The starting design was a 71-residue minibinder that laid two helices against a ferritin/DPS domain-containing protein from unclassified Dehalococcoidia.

Target sequence: MEIETITDDAKIAISGILNRSLLVEYDFILNYPRIIDRLVNYDDIHDEQLIGDLDRLGKESMKHFNDSLKLIEKLGGEPKWKLGAIERLEDAEKLLTLQLEKEHKVLSLYKEASLVATKNKKVVKTEDFFGKLIIMVKGLPVDVINVDDIITMLDRVIIDEGRHIRLVKDSLATLNMLMNKRTE

Starting binder: SREEARELLQASLDLAINFFEDHQARYRAHRSGSDGLTRAERRAVDRRPEETLFAENESLRRRQQEYLARQ

Backbone model:
């Protein structure tokens, strides 16, 4: 049986790109709740849609983190993101602006990974990898991931991150409007 | 060792998830009014988990740096 997978060099490249995305998604998990805390407790902003959108951004970042981690492992890579310092910014608007920059960055990382997969396909014969089908003597099958599964996962995350950028932009606009009302 | 590196990364992920889940619990308590706190008191209560997060993250970063220096 023939399937399309990606080259070994592409596995390494995609794993490297996704390790960079893990660092960014980790920051999202931490920073969206910190923004909510500042909005509620310092800025006295209780707009339910704004807070709900920020909460959802954090929850979806957890999902994207786990999806990237699982893909790295399926590619035979090793998770090894470098732990960064946490931003000390006190201002909710500045933190949210930083998140927008990082959402653009992570989107570009996922698009880069998808392009590497698309451009580095190879056909393999799975019978040559398994030889005989024996009951569990080969309970350690070679993980040959279908390139379509890689691209499907990445495309889903790319769509989500595009929506994240829109949500953060809309959230900044809402926040600016609310802050301007208070200074009037 | 590779196991030590993996444990450090898992501890880091657990820290972030625990912070997020603790935040959700604190926000729900504040919104419902069930905690009986003033806004100033809520600021103080919310600040503590963030300072703990800073300290624990820095500890993990130092352990990772020491691990990498030994490699």
């Amino acid at each position: 049986m023939e399937i399309e997978t990606i080259t070994d060099d592409a596995k390494i490249a995609i794993s490297g790109i996704l390790n960079r995305s893990l660092l960014v998604e980790y920051d999202f998990i931490l920073n969206y709740p910190r923004i909510i805390d500042r909005l509620v407790n310092y800025d006295d902003i209780h707009d339910e849609q704004l807070i709900g959108d920020l909460d959802r951004l954090g929850k979806e970042s957890m999902k994207h983190f786990n999806d990237s981690l699982k893909l790295i492992e399926k590619l035979g890579g090793e998770p090894k993101w470098k732990l960064g310092a946490i931003e000390r910014l006190e201002d909710a608007e500045k933190l949210l602006t930083l998140q927008l920059e990082k959402e653009h960055k992570v989107l570009s990382l996922y698009k880069e990974a998808s392009l590497v997969a698309t451009k580095n396909k190879k056909v393999v014969k799975t019978e040559d990898f398994f030889g005989k089908l024996i009951i569990m003597v080969k309970g350690l099958p070679v993980d040959v991931i279908n390139v379509d599964d890689i691209i499907t996962m990445l495309d889903r995350v790319i769509i989500d991150e595009g929506r994240h950028i829109r949500l953060v932009k809309d959230s900044l606009a809402t926040l600016n409007m609310l802050m301007n009302k208070r200074t009037e | 060792s590779r196991e030590e590196a993996r444990e450090l990364l898992q501890a880091s992920l657990d820290l972030a998830i625990n912070f997020f889940e603790d935040h959700q619990a604190r926000y729900r308590a504040h919104r419902s009014g069930s905690d009986g706190l003033t806004r100033a008191e809520r600021r103080a209560v919310d600040r503590r988990p963030e300072e703990t997060l800073f300290a624990e993250n820095e500890s993990l970063r130092r352990r990772q740096q020491e691990y990498l220096a030994r490699q």

Nothing was measured experimentally; all structures and binding effects were computational predictions.

On the binder's first helix, Ala16, Phe19 and Phe20 covered a largely nonpolar patch around target Tyr26, Ile29, Leu30 and Pro33. The second helix paired Glu50 with target Arg34 and Arg38, then followed the target loop from Arg88 back to Trp81. Each mutant carried swaps in the parent sequence, meaning the best binder up to that point.

## Positions 13, 42 and 61

Swapping Leu13 to Ser, Arg42 to Pro and Arg61 to Lys was predicted to destabilize the complex. Lysine lost arginine's hydrogen bond to the backbone of target Leu83, and proline may have strained the second helix. Either could explain the result.

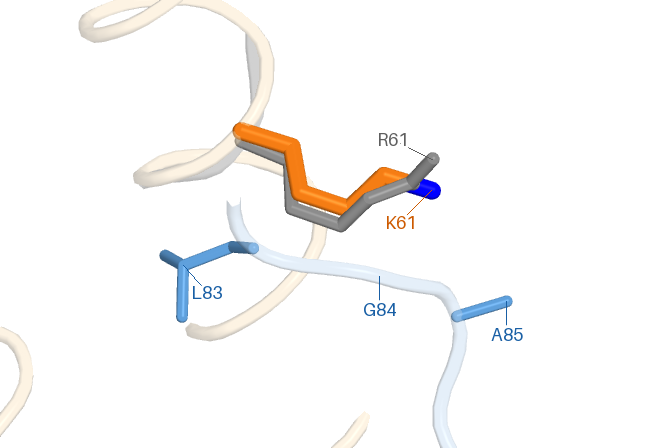
Arg61 to Lys beside target Leu83, Gly84 and Ala85, with the old side chain gray, the new one orange and target residues blue. Throughout, dashed lines are the polar contacts of just the one model drawn; some don't hold up in repeat predictions, and the text doesn't count them.

## Positions 23 and 57

His23 to Trp with Asn57 to His gave a predicted loss. His57 added a hydrogen bond to target Tyr26, but target Asp37 lost both its hydrogen bond from binder position 23 and its salt bridge with binder Arg26, which may have outweighed that addition.

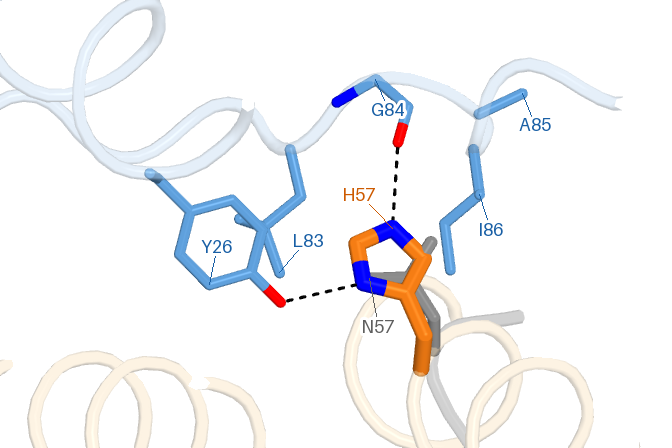
Asn57 to His near target Tyr26, Leu83, Gly84 and Ile86.

## Positions 16, 26 and 42

Ala16 to Gln, Arg26 to His and Arg42 to Gln were together predicted to be severely damaging. The mutant could not be placed reliably on the target, so its contacts were unknown. Ala16 had nestled against target Tyr26, Ile29 and Leu30, where glutamine may fit poorly.

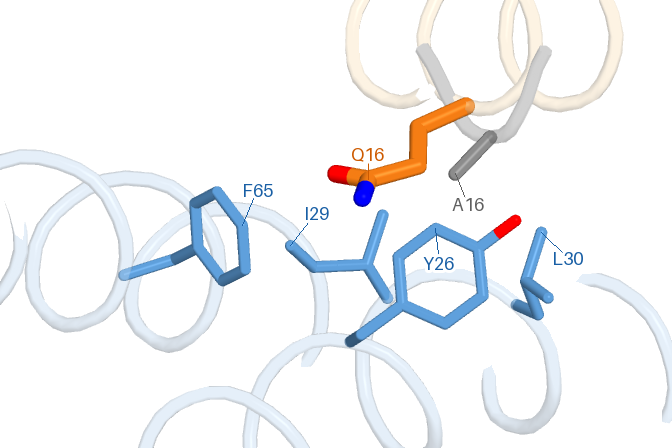
Ala16 to Gln with target Tyr26, Ile29, Leu30 and Phe65.

## Positions 23 and 61

His23 to Gln and Arg61 to Tyr were predicted to be tolerated, and the parent sequence stayed. Hydrogen bonds to target Asp37 and the Leu83 backbone disappeared, while packing against target Pro33, Ile36 and Leu83 survived. Neither bond appeared indispensable.

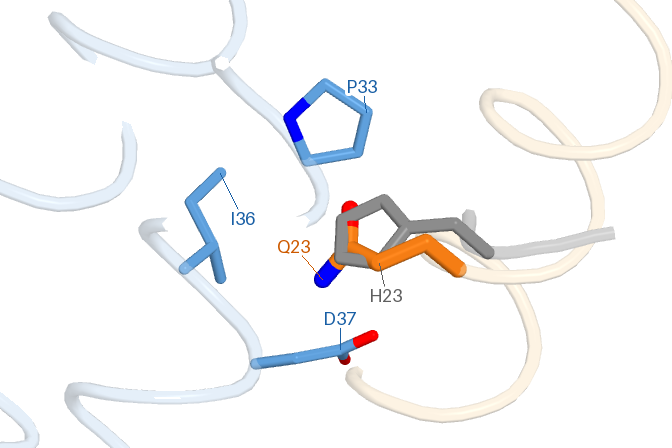
His23 to Gln beside target Pro33, Ile36 and Asp37.

## Positions 9 and 17

Leu9 to Gln with Ile17 to Trp left the modelled interface about as good as before, and neither was kept. Gln9 exchanged contact with target Lys80 for a hydrogen bond to the backbone of target Pro79, while Trp17 leaned on target Met62. New contacts did not guarantee a benefit.

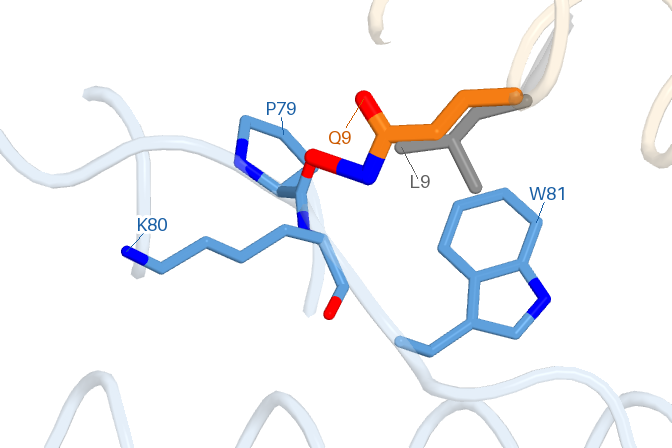
Leu9 to Gln near target Pro79, Lys80 and Trp81.

## Positions 42 and 47

With Arg42 to Asn and Arg47 to Met, the modelled interface deteriorated sharply. Arg42 had only grazed the target, but Arg47 had formed a salt bridge with target Glu90 that methionine could not. Binder Arg39 also lost packing against target Asn41 and Asp44, so the cost may have been shared.

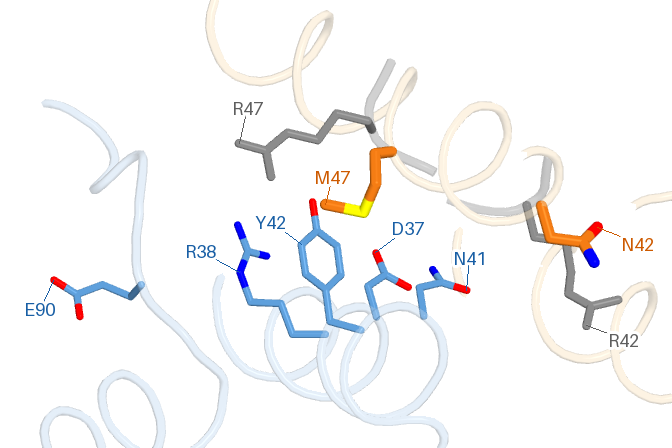
Arg47 to Met and Arg42 to Asn with target Asp37, Arg38, Asn41 and Glu90.

## Positions 27 and 54

Tyr27 to Ile plus Phe54 to Glu was predicted to be damaging. Ile27 no longer reached target Ile51. Glu54 gave up packing against target Arg34 and Arg88 and set a charge beside nonpolar target Ile86, probably a poor match.

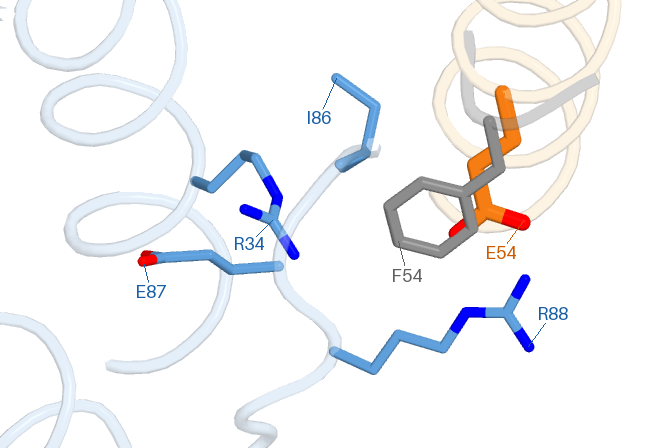
Phe54 to Glu among target Arg34, Ile86, Glu87 and Arg88.

## Positions 27, 47 and 53

Tyr27 to Asp, Arg47 to Tyr and Leu53 to Tyr produced a large predicted loss. The short, charged Asp27 only skimmed target Val40 and Ile51, Tyr53 lost contact with target Leu30, and the salt bridge to target Glu90 vanished. Thinner nonpolar packing along both helices plausibly contributed.

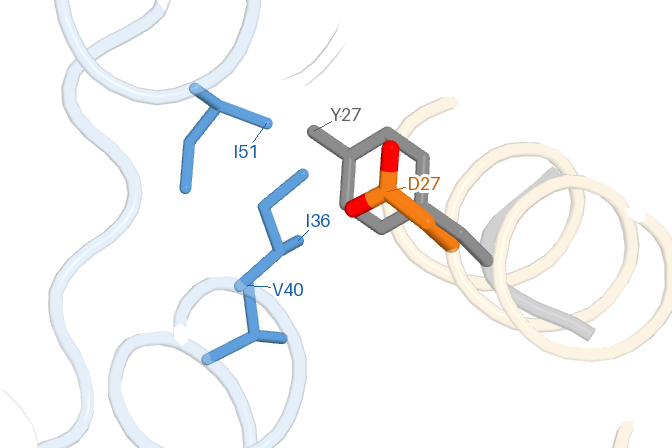
Tyr27 to Asp near target Ile36, Val40 and Ile51.

## Positions 12, 54 and 57

Ser12 to Ala, Phe54 to Leu and Asn57 to His were predicted to stabilize the complex, and all entered the parent sequence. His57 kept asparagine's hydrogen bond to the backbone of target Gly84, added one to target Tyr26, and spread its ring against target Tyr26 and Leu83. Ala12 still touched that pair, and Leu54 remained against target Ile86 and Arg88.

His57 was an appealing explanation, but it had also appeared in a losing mutant, so the credit belonged to the combination.

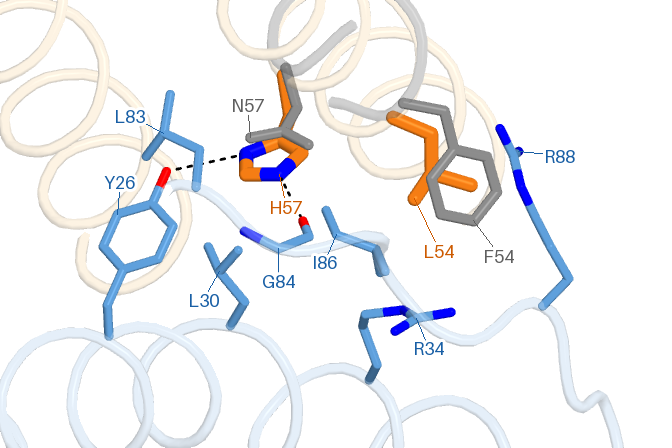
Asn57 to His and Phe54 to Leu with target Tyr26, Leu83, Gly84, Ile86 and Arg88.

## Positions 13 and 42

Leu13 to Ser with Arg42 to Tyr brought a predicted gain, and this mutant became the parent sequence. Tyr42 rested against target Asn41, which arginine had hardly reached, while Ser13 kept contact with target Phe65. The ring's broad face may have helped, though neither swap was tested alone.

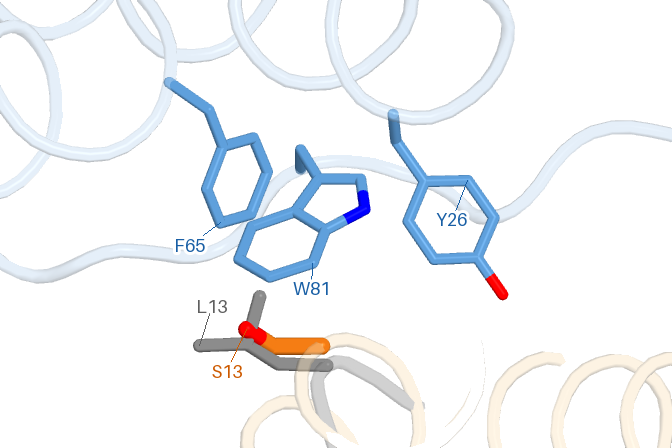
Leu13 to Ser beside target Tyr26, Phe65 and Trp81.

## Positions 8, 21 and 50

Leu8 to Ala, Glu21 to Gln and Glu50 to Arg were predicted to destabilize the complex greatly. Arg50 found a salt bridge with target Asp37 but forfeited those with target Arg34 and Arg38. Reversing the charge beside these arginines seemed the likeliest cause, since binder Leu8 and Glu21 had been peripheral.

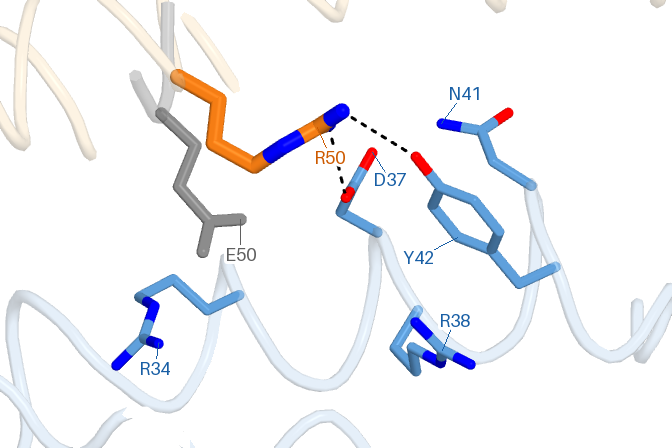
Glu50 to Arg among target Arg34, Asp37, Arg38 and Tyr42.

## Positions 23, 54 and 68

After His23 to Tyr, Leu54 to Lys and Leu68 to Met, the modelled interface deteriorated badly. Tyr23 lost the hydrogen bond to the backbone of target Pro33, and Met68 let go of target Lys82. Lys54 lost contact with target Arg88, perhaps through charge repulsion.

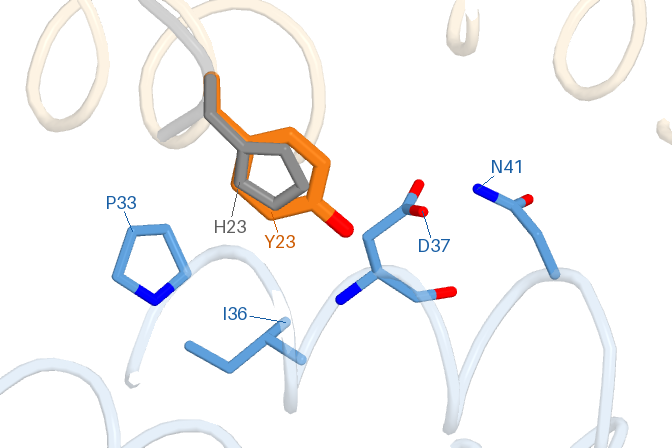
His23 to Tyr near target Pro33, Ile36, Asp37 and Asn41.

## Positions 13 and 53

Ser13 to Lys and Leu53 to Tyr gave a predicted loss. They added hydrogen bonds to target Asn66 and Tyr26, respectively, yet binder Ala16 lost contact with target Ile29 and Leu30. The larger side chains may have propped the helix away from that patch.

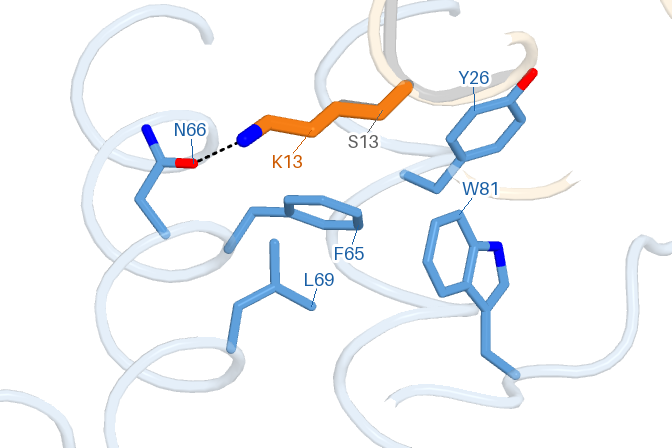
Ser13 to Lys beside target Phe65, Asn66 and Leu69.

## Positions 2, 16 and 60

The mutant combining Arg2 to Lys, Ala16 to Gln and Leu60 to Ile was predicted to be far less stable in complex. Lys2 lost the salt bridge to target Glu78, while position 60 stayed marginal. Gln16 kept alanine's neighbors, so any cost there may have come from burying a polar amide among them.

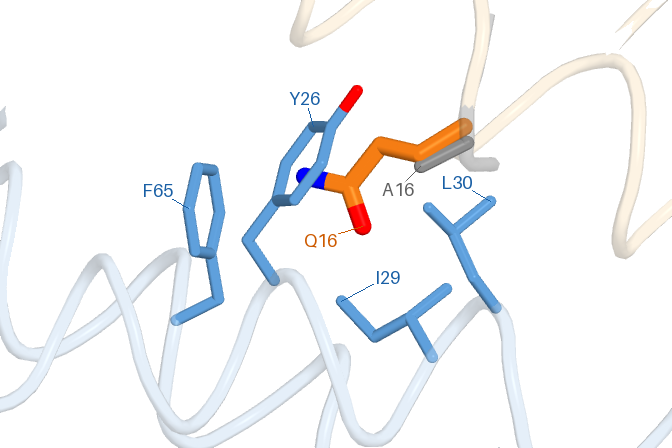
Ala16 to Gln among target Tyr26, Ile29, Leu30 and Phe65.

## Positions 9, 43 and 60

Leu9 to Met, Arg43 to Asn and Leu60 to Phe were predicted to be highly damaging. Met9 lost contact with target Lys80. The shorter Asn43 made no hydrogen bond to the backbone of target Asn41, and binder Tyr42 also left that residue, suggesting that this end of the second helix had loosened.

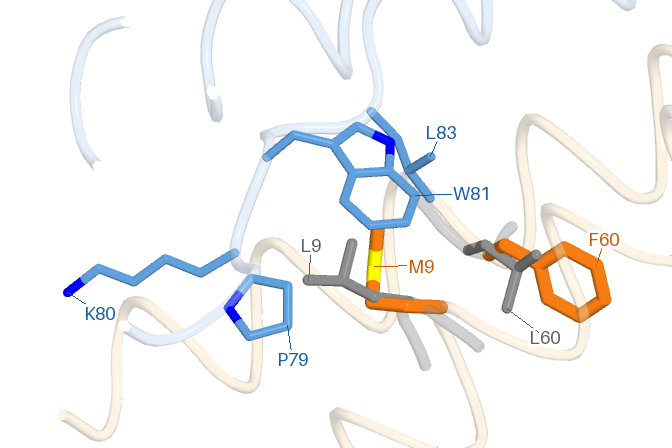
Leu9 to Met and Leu60 to Phe with target Lys80, Trp81 and Leu83.

## Positions 13 and 64

Ser13 to Leu with Gln64 to Tyr was predicted to destabilize the complex. Leu13 touched target Phe65 just as serine had. Tyr64 lost the amide's hydrogen bonds to the backbone of target Trp81 and Leu83, and binder Arg61 lost its bond to the latter, probably weakening the hold on the loop.

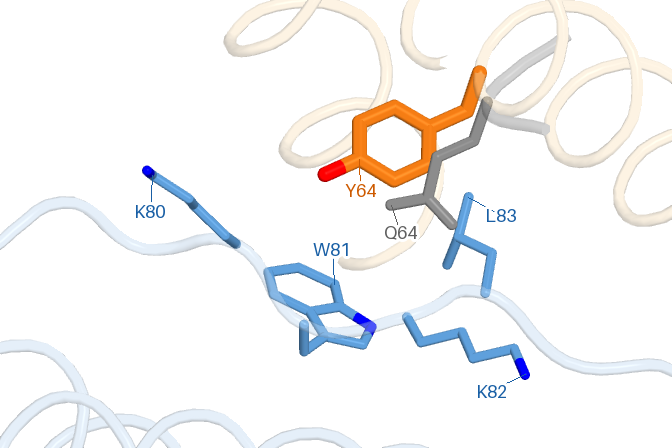
Gln64 to Tyr beside target Trp81, Lys82 and Leu83.

## The best design and what the target favored

The best design carried Ser12 to Ala, Leu13 to Ser, Arg42 to Tyr, Phe54 to Leu and Asn57 to His. It was a predicted gain over the start, with a confidently modelled interface.

Final binder: SREEARELLQAASDLAINFFEDHQARYRAHRSGSDGLTRAEYRAVDRRPEETLLAEHESLRRRQQEYLARQ

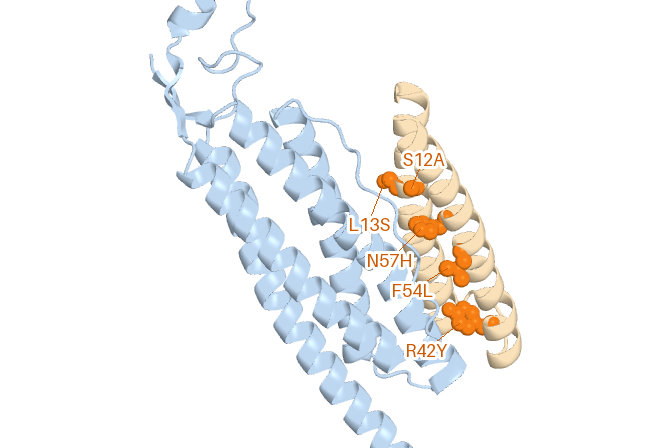
The final complex, with the target pale blue, the binder pale orange and side chains that differ from the start as orange spheres.

Because swaps always came in groups, preferences at single positions remained inferences. On the first helix, the predictions favored small side chains at 12, 13 and 16, close against target Tyr26, Ile29, Leu30 and Phe65. Binder Phe19 and Phe20, never varied, supplied central packing, and Tyr27 reached target Val40 and Ile51.

On the second helix, they favored an acid at 50 for target Arg34 and Arg38, leucines at 53 and 54, and binder Tyr42 and Arg43 against target Asn41. Binder His57, Arg61 and Gln64 offered the polar groups that hydrogen-bonded to the target loop's backbone.

The predictions argued against glutamine at 16, a positive charge at 50, either charge at 54, tyrosine at 53 and shorter side chains at 27. Extra hydrogen bonds did not reliably make up for lost packing or mismatched charge.